# Designing a minibinder against a PTS fructose transporter subunit

The target is subunit IIA of a PTS fructose transporter from Sutterella sp. AM11-39, possibly a single domain of that protein. Its binding site is mostly helical and mixes charged side chains with a few uncharged ones.

Target sequence: MVTTYLFIIAHAPLAGALKQCAEHVFSHDARIADRVEAFDIPADSDTDEWRARIYEKLPKAPDSCLVLTDIVGATPFNIAESMLHADNTAVLSGMNLPMVLTAIVHRDESLADVVRVVSEAGIASAAKPALRKD

Starting binder, 81 residues: SRELYKEAKRELKSLVRKGRIEEALSSARKFVERFKENGDYESAIWILLVLFFMLEGAGEEDAGEEAARMRAEVKRELAAQ

In silico complex, binder last:
């Protein structure tokens, strides 16, 4: 069975916090711990060491990886983009908790399908403002 | 060793930043041999991956491919032991 692993690469401490939230939601399912990796990137980090560290943890074919990151153009995003040297890897930025949870729920789907549903979930989560009715 | 790794990383980073790419590759080969002489194949494999990303970040595609080939060779040597 092919699976899509989830890597969270973000400004410290955001990646670890999101993984903890997912573990809480899924009752600390041990399978989540094996398929979800959180990488909290500190300020003034050695980016080439981080690139190497994360690249080495990427799953091997036939499994895939979705990388979620925070801000386009920042160090964590640039590190995440380096993971695209691996063929079975995709990157989405501007992540939120719904995207993390959706990636986990759909992990047994193809990388293309996971990317689609996660992206849709992230957009949909922000698209319904709750405004006070007068 | 940890100290040898730090020395290698510092030298390679300096050479790549100065655009002395062939010297960086040559220096990497020498450090890899020193790591292997110490039985430290893991540091050799690791420094070559870090070098690949240094070279990629500098836009040096051909040199990056050479670093990747060097790394693959060291991995093959380790697996043969």
């Amino acid at each position: 069975m092919v699976t899509t692993y989830l890597f969270i690469i973000a400004h410290a401490p955001l990646a670890g916090a999101l993984k903890q939230c997912a573990e809480h939601v899924f009752s600390h399912d041990a399978r989540i711990a094996d398929r979800v990796e959180a990488f909290d990137i500190p300020a003034d980090s050695d980016t080439d060491e981080w690139r190497a560290r994360i690249y080495e943890k990427l799953p091997k074919a036939p499994d895939s990886c979705l990388v979620l990151t925070d801000i386009v153009g920042a160090t964590p995003f640039n590190i995440a983009e380096s993971m695209l040297h691996a063929d079975n890897t995709a990157v989405l930025s501007g992540m939120n908790l719904p995207m993390v949870l959706t990636a986990i729920v759909h992990r047994d789907e193809s990388l293309a399908d996971v990317v689609r549903v996660v992206s849709e979930a992230g957009i949909a989560s922000a698209a319904k403002p709750a405004l006070r009715k007068d | 060793s940890r100290e040898l790794y730090k020395e290698a990383k510092r030298e390679l980073k300096s050479l790549v930043r100065k655009g002395r790419i062939e010297e960086a590759l040559s220096s990497a080969r020498k450090f890899v041999e020193r790591f292997k002489e110490n039985g430290d194949y893991e540091s050799a494999i690791w420094i070559l991956l870090v070098l690949f990303f240094m070279l990629e970040g500098a836009g040096e595609e051909d040199a990056g491919e050479e670093a990747a080939r060097m790394r693959a060779e060291v991995k093959r040597e380790l697996a043969a032991q």

On the target, the site comprises Asp46 in a loop and Asp48, Glu49, Arg51, Ala52, Arg53, Tyr55, Glu56, Ser82 and His85 in helices. Every structure and outcome here is computed, and nothing is measured experimentally. Each round makes replacements in the binder and compares the result with the current lead, the best design so far.

## Round 1: p.Met54Asn

Is p.Met54Asn predicted to mature affinity? No, it erodes affinity.

Met54, in the binder's helix 3, rests against target Asp48. With asparagine, the binder cannot be placed reliably on the target. The shorter, polar side chain probably fails to fill methionine's space, so Met54 stays.

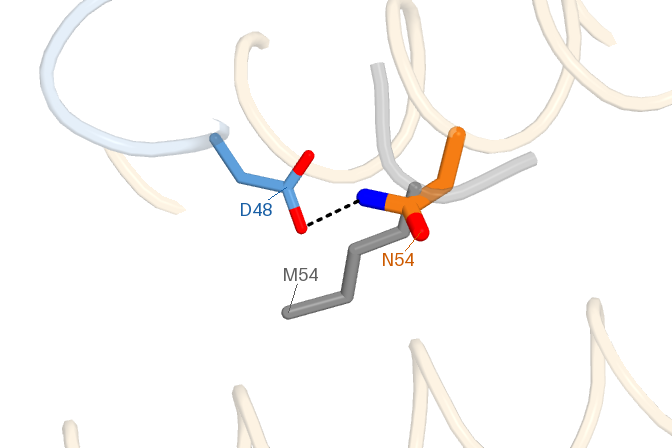
The p.Met54Asn replacement beside target Asp48, with the old side chain gray, the new one orange and target residues blue. These views use one predicted model apiece and draw its polar contacts as dashes; the discussion ignores those that don't recur across predictions.

## Round 2: p.Glu37Arg, p.Glu42Lys and p.Val74Ala

Are p.Glu37Arg, p.Glu42Lys and p.Val74Ala together an improvement or a regression in predicted binding? An improvement, and all three carry forward.

These positions, in binder helices 2, 3 and 4 respectively, make no lasting target contact before or after. Added positive charge may suit the site's acidic residues from a distance, but contacts do not explain the gain, and no single replacement can take credit.

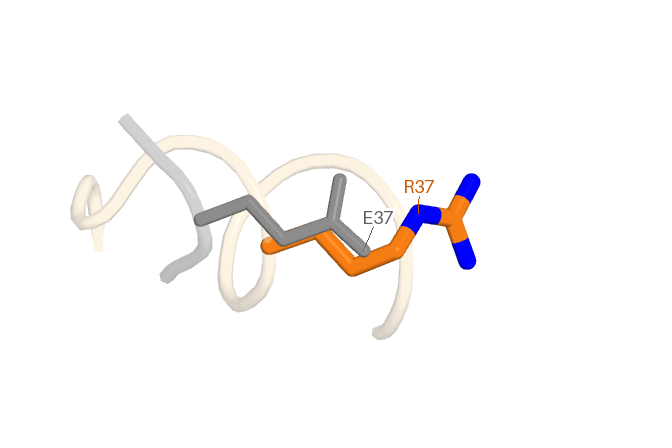
The p.Glu37Arg replacement, with no target residue near enough to draw.

## Round 3: p.Leu49Ala

True or false: the p.Leu49Ala variant and the current lead are predicted to bind about equally? False; the variant fares far worse.

Leu49, in binder helix 3, nestles against target Ala52, Tyr55 and Glu56. Alanine leaves the binding arrangement uncertain, probably because a methyl group cannot cover that surface.

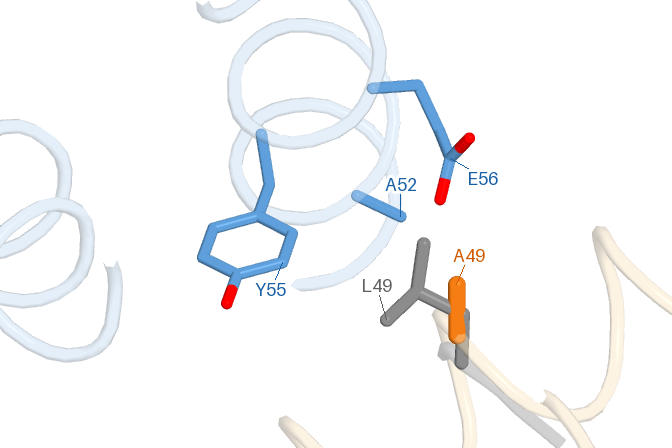
The p.Leu49Ala replacement with target Ala52, Tyr55 and Glu56.

## Round 4: p.Lys13Arg

Would you expect p.Lys13Arg to loosen the binder's hold? No, the modelled hold tightens, and this variant becomes the current lead.

Lys13, in binder helix 1, has no persistent partner on the target, whereas arginine forms a salt bridge with target Asp46. The charge is unchanged, so arginine's reach and broad guanidinium group likely make the difference.

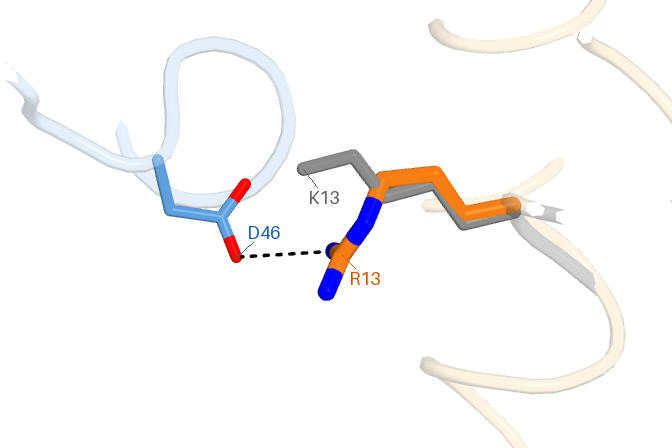
The p.Lys13Arg replacement with target Asp46.

## Round 5: p.Phe52Met

Does p.Phe52Met make the binder less effective? Yes, it is predicted to bind much less well.

Phe52, in binder helix 3, lies against target His85. Methionine yields no dependable model of the complex. Although also hydrophobic, its flexible chain may be a poor substitute for a flat ring.

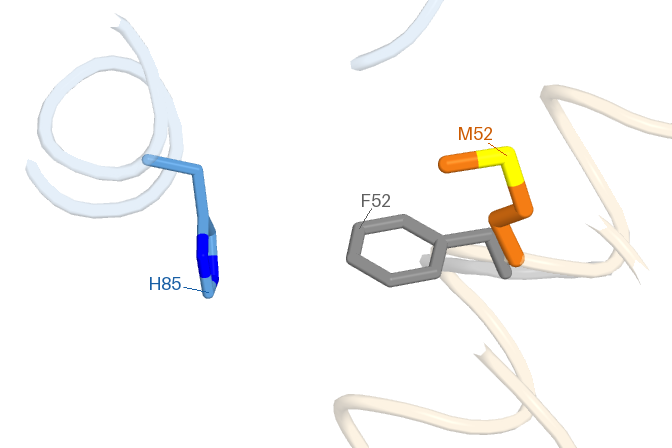
The p.Phe52Met replacement with target His85.

## Round 6: p.Phe52Tyr

Would p.Phe52Tyr count as affinity-maturing? No, predicted affinity falls sharply.

Tyrosine trades phenylalanine's packing against target His85 for a hydrogen bond to it. Alongside the methionine result, this suggests that the position needs the close fit of an unsubstituted ring.

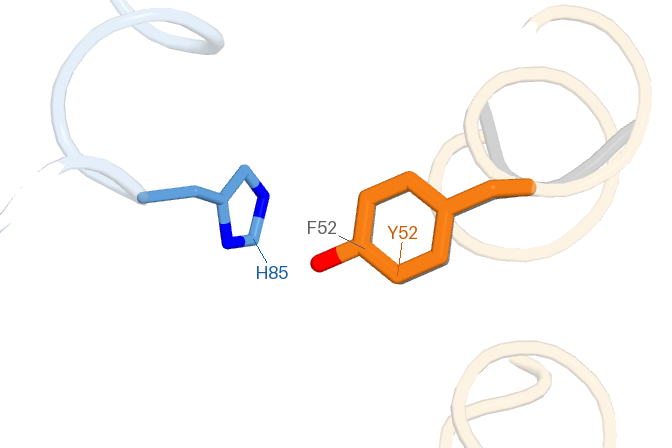
The p.Phe52Tyr replacement with target His85.

## Round 7: p.Glu56Ser

Is p.Glu56Ser an improvement or a regression in modelled binding? A regression.

The binder's own Glu56, in helix 3, leans on target His85. Serine hydrogen-bonds to that histidine but loses the packing, and binder Val50 loses touch with target Glu49. Glutamate's length, and perhaps its charge, seems more useful than a small hydroxyl-bearing group.

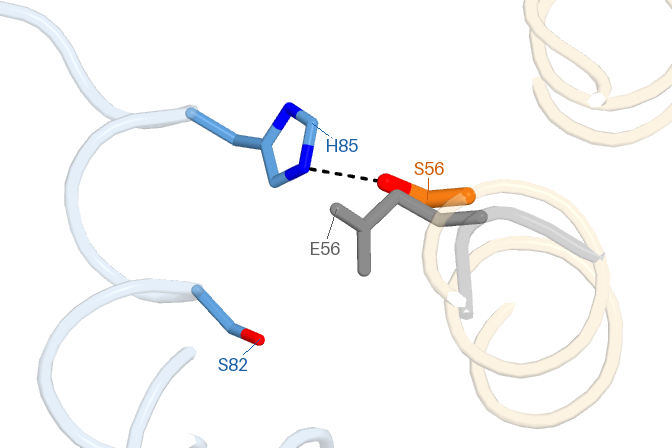
The binder's p.Glu56Ser replacement with target Ser82 and His85.

## Round 8: p.Trp46Arg

True or false: p.Trp46Arg leaves predicted binding about the same? False; the variant is far better and becomes the current lead.

Trp46, in binder helix 3, hydrogen-bonds to target Glu49 and covers target Ala52, Arg53 and Glu56. Arginine keeps that coverage and forms salt bridges with target Glu49 and Glu56. This charge pairing apparently outweighs the packing lost elsewhere, between binder Lys9 and target Glu49 and between binder Val50 and target Asp48.

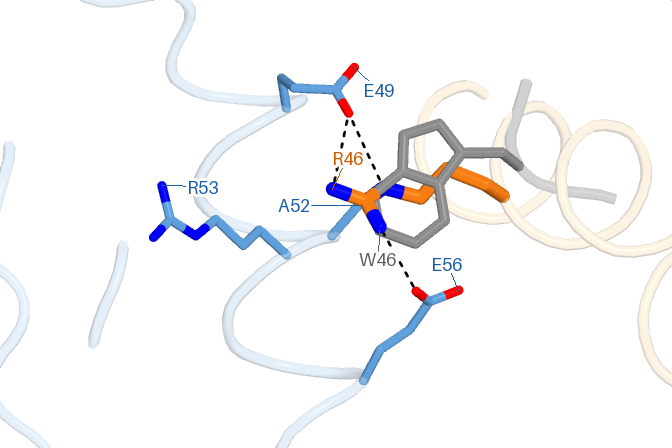
The p.Trp46Arg replacement with target Glu49, Ala52, Arg53 and Glu56.

## Round 9: p.Lys75Ile

Should p.Lys75Ile loosen the binder's grip? Yes, the predicted grip weakens, so Lys75 stays.

Neither side chain at this position in binder helix 4 steadily touches the target. However, nearby binder Arg71 loses its salt bridge with target Glu56, which suggests an indirect effect.

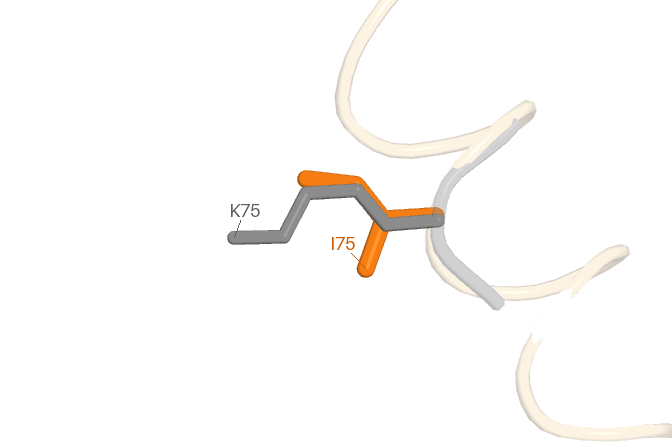
The p.Lys75Ile replacement, with no target residue within drawing range.

## Round 10: p.Val50Gln, p.Phe52Lys and p.Glu56Arg

Do p.Val50Gln, p.Phe52Lys and p.Glu56Arg make the binder less effective? Yes, computed binding is far weaker.

All lie in binder helix 3. In the current lead, Val50 touches target Glu49, Phe52 and Glu56 meet target His85, and Glu56 also hydrogen-bonds to it. The variant has no reliable placement. Losing the ring probably contributes, given rounds 5 and 6, but the effects cannot be separated.

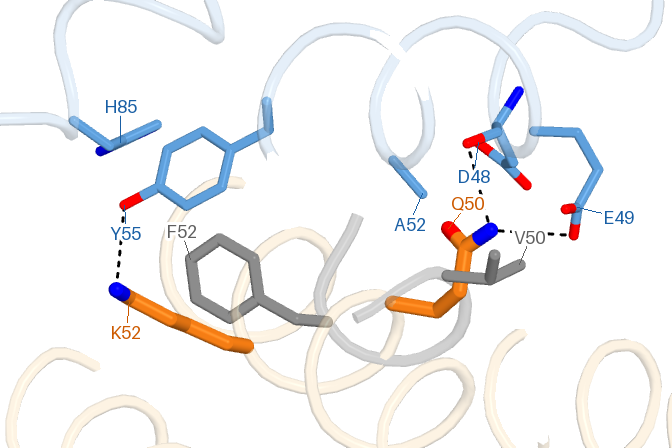
The p.Val50Gln and p.Phe52Lys replacements with target Asp48, Glu49, Ala52, Tyr55 and His85.

## Round 11: p.Phe53Leu

Does p.Phe53Leu mature affinity in the prediction? No, it erodes it severely.

Phe53, in binder helix 3, spans target Asp48, Arg51, Ala52, Tyr55 and Ser82. Leucine no longer reaches Asp48 or Ser82. Binder Phe52 gains contact with target Tyr55, but binder Arg46 and Val50 lose packing, and binder Glu56 loses its hydrogen bond to target His85. The broad ring seems to seat the whole helix.

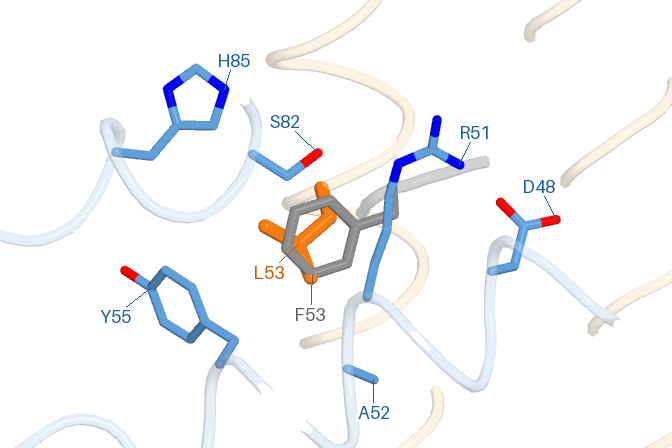
The p.Phe53Leu replacement with target Asp48, Arg51, Ala52, Tyr55, Ser82 and His85.

## Round 12: p.Phe35Leu, p.Arg46Phe and p.Leu78Lys

Do p.Phe35Leu, p.Arg46Phe and p.Leu78Lys bring an improvement or a regression in predicted binding? A large regression.

Binder positions 35, in helix 2, and 78, in helix 4, have no regular target contact either way. Phe46 lies against target Glu49, Ala52, Arg53 and Glu56 but cannot form arginine's salt bridges. That loss is a plausible cause, though the other replacements could disturb the fold.

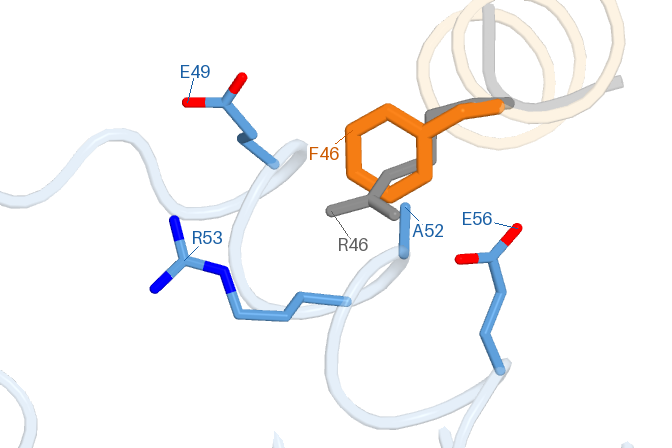
The p.Arg46Phe replacement with target Glu49, Ala52, Arg53 and Glu56.

## Round 13: p.Ile45Lys

True or false: p.Ile45Lys and the current lead should bind about equally? False; the variant is predicted to bind better and takes over as the current lead.

At this position in binder helix 3, isoleucine and lysine alike only graze target Glu56. Positive charge near that glutamate may help, but no new contact accounts for the gain.

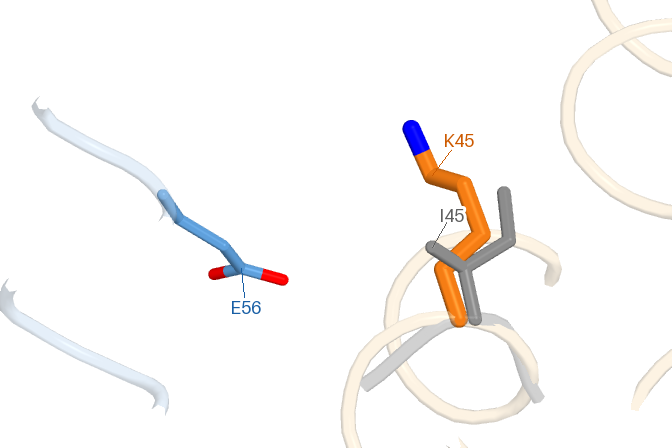
The p.Ile45Lys replacement with target Glu56.

## Round 14: p.Leu49Gly

Would you expect p.Leu49Gly to loosen the hold? Yes, the computed hold is much looser.

Glycine gives up leucine's packing against target Ala52, Tyr55 and Glu56, and merely brushes Ala52. Binder Lys75 also comes near the like-charged target Lys60. As with alanine, missing bulk is the likely problem, and glycine may weaken the helix too.

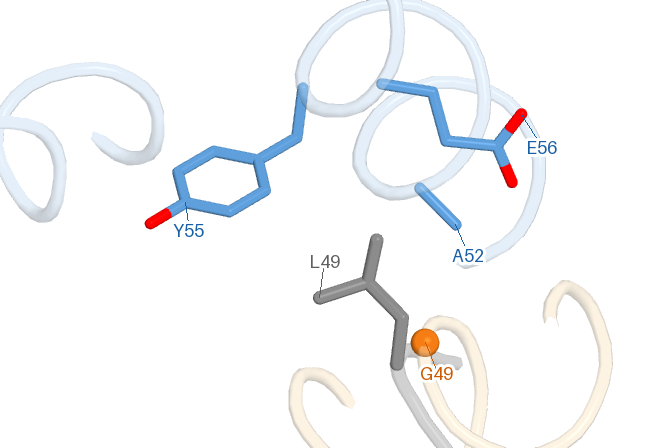
The p.Leu49Gly replacement with target Ala52, Tyr55 and Glu56.

## Round 15: p.Val50His

Does p.Val50His make the binder less effective? Yes, far less effective in the model.

Histidine keeps valine's contacts with target Asp48 and Glu49 and adds a hydrogen bond to Glu49. Meanwhile, binder Arg13 switches its salt bridge from target Asp46 to Asp48, binder Phe53 picks up target His85, and binder Arg46 stops packing against target Arg53 and Glu56. The larger side chain appears to shift the interface at a cost the new bond cannot repay.

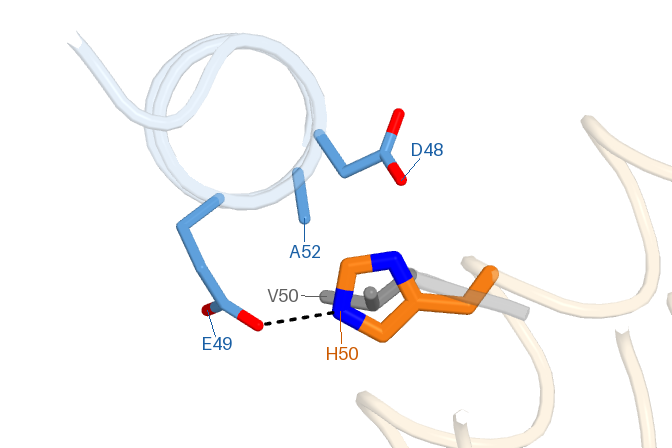
The p.Val50His replacement with target Asp48, Glu49 and Ala52.

## Round 16: p.Arg46Ile

Is p.Arg46Ile expected to mature affinity? No, predicted affinity drops steeply.

Isoleucine still touches target Arg53 and Glu56, but loses contact with target Ala52 and the salt bridges to target Glu49 and Glu56. Removing the positive charge beside target Arg53 does not compensate. Together with tryptophan and phenylalanine, this suggests that packing alone cannot match arginine's charge pairing.

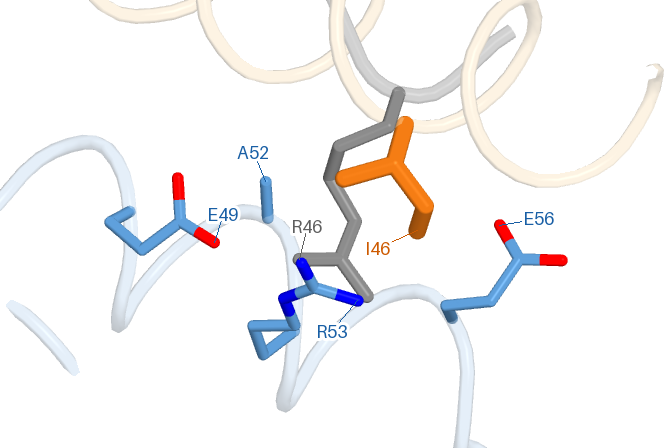
The p.Arg46Ile replacement with target Glu49, Ala52, Arg53 and Glu56.

## Round 17: p.Leu49Tyr, p.Phe53Leu and p.Glu56Asn

Are p.Leu49Tyr, p.Phe53Leu and p.Glu56Asn an improvement or a regression in predicted binding? A large regression.

These replacements alter the face of binder helix 3 that meets target Ala52, Tyr55 and His85, among others, and the complex can no longer be modelled with confidence. Since p.Phe53Leu is very costly alone, the effects of the other two remain unknown.

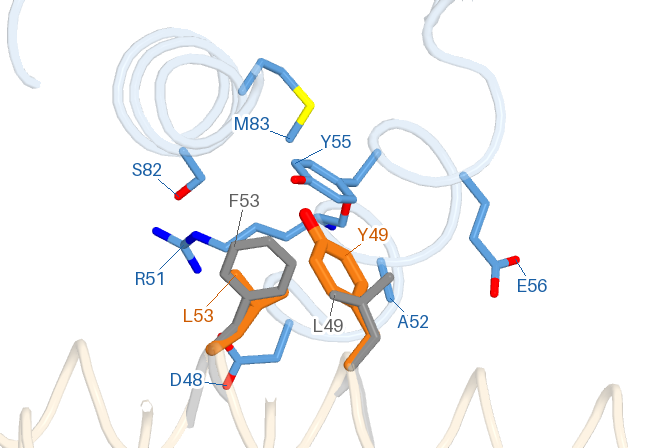
The p.Phe53Leu and p.Leu49Tyr replacements, laid onto the earlier design's pose, with target Asp48, Arg51, Ala52, Tyr55, Glu56, Ser82 and Met83.

## The final design

The best design comes from round 13 and carries p.Lys13Arg, p.Glu37Arg, p.Glu42Lys, p.Ile45Lys, p.Trp46Arg and p.Val74Ala. It is predicted to bind far better than the starting design, with a confidently modelled interface.

Final sequence: SRELYKEAKRELRSLVRKGRIEEALSSARKFVERFKRNGDYKSAKRILLVLFFMLEGAGEEDAGEEAARMRAEAKRELAAQ

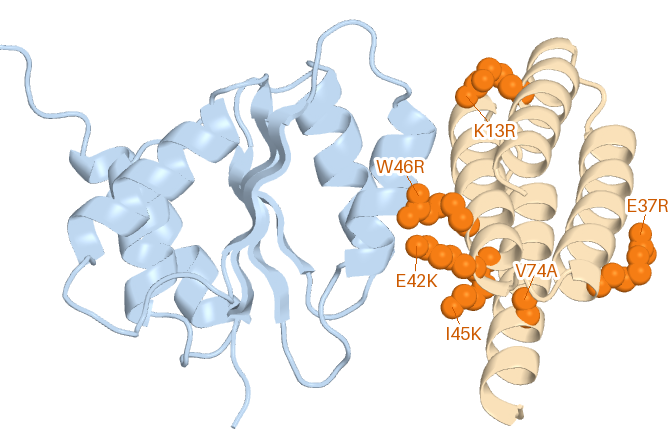
The whole final complex, with the target pale blue, the binder pale orange and side chains that differ from the start as orange spheres.

## What this target wants from a binder

The predictions favor long, positively charged side chains facing the target's acidic residues. Binder Arg46 pairs with target Glu49 and Glu56, and binder Arg13 with target Asp46. In support, binder Lys9 pairs with target Asp46 and Glu49, Tyr5 hydrogen-bonds to target Glu49, and Arg71 pairs with target Glu56. Lysine is also favored over isoleucine at binder positions 45 and 75.

They also favor a closely fitted nonpolar face on binder helix 3. Leu49 supplies bulk and Phe53 a broad ring over target Ala52 and Tyr55, while compact Val50 and flexible Met54 meet target Asp48. Against target His85, the binder does best with Phe52 and Glu56.

The changes to avoid, according to the predictions, are shrinking binder Leu49 or Phe53, replacing Phe52, putting a hydrophobic residue at position 46, and trading a good fit for a hydrogen bond.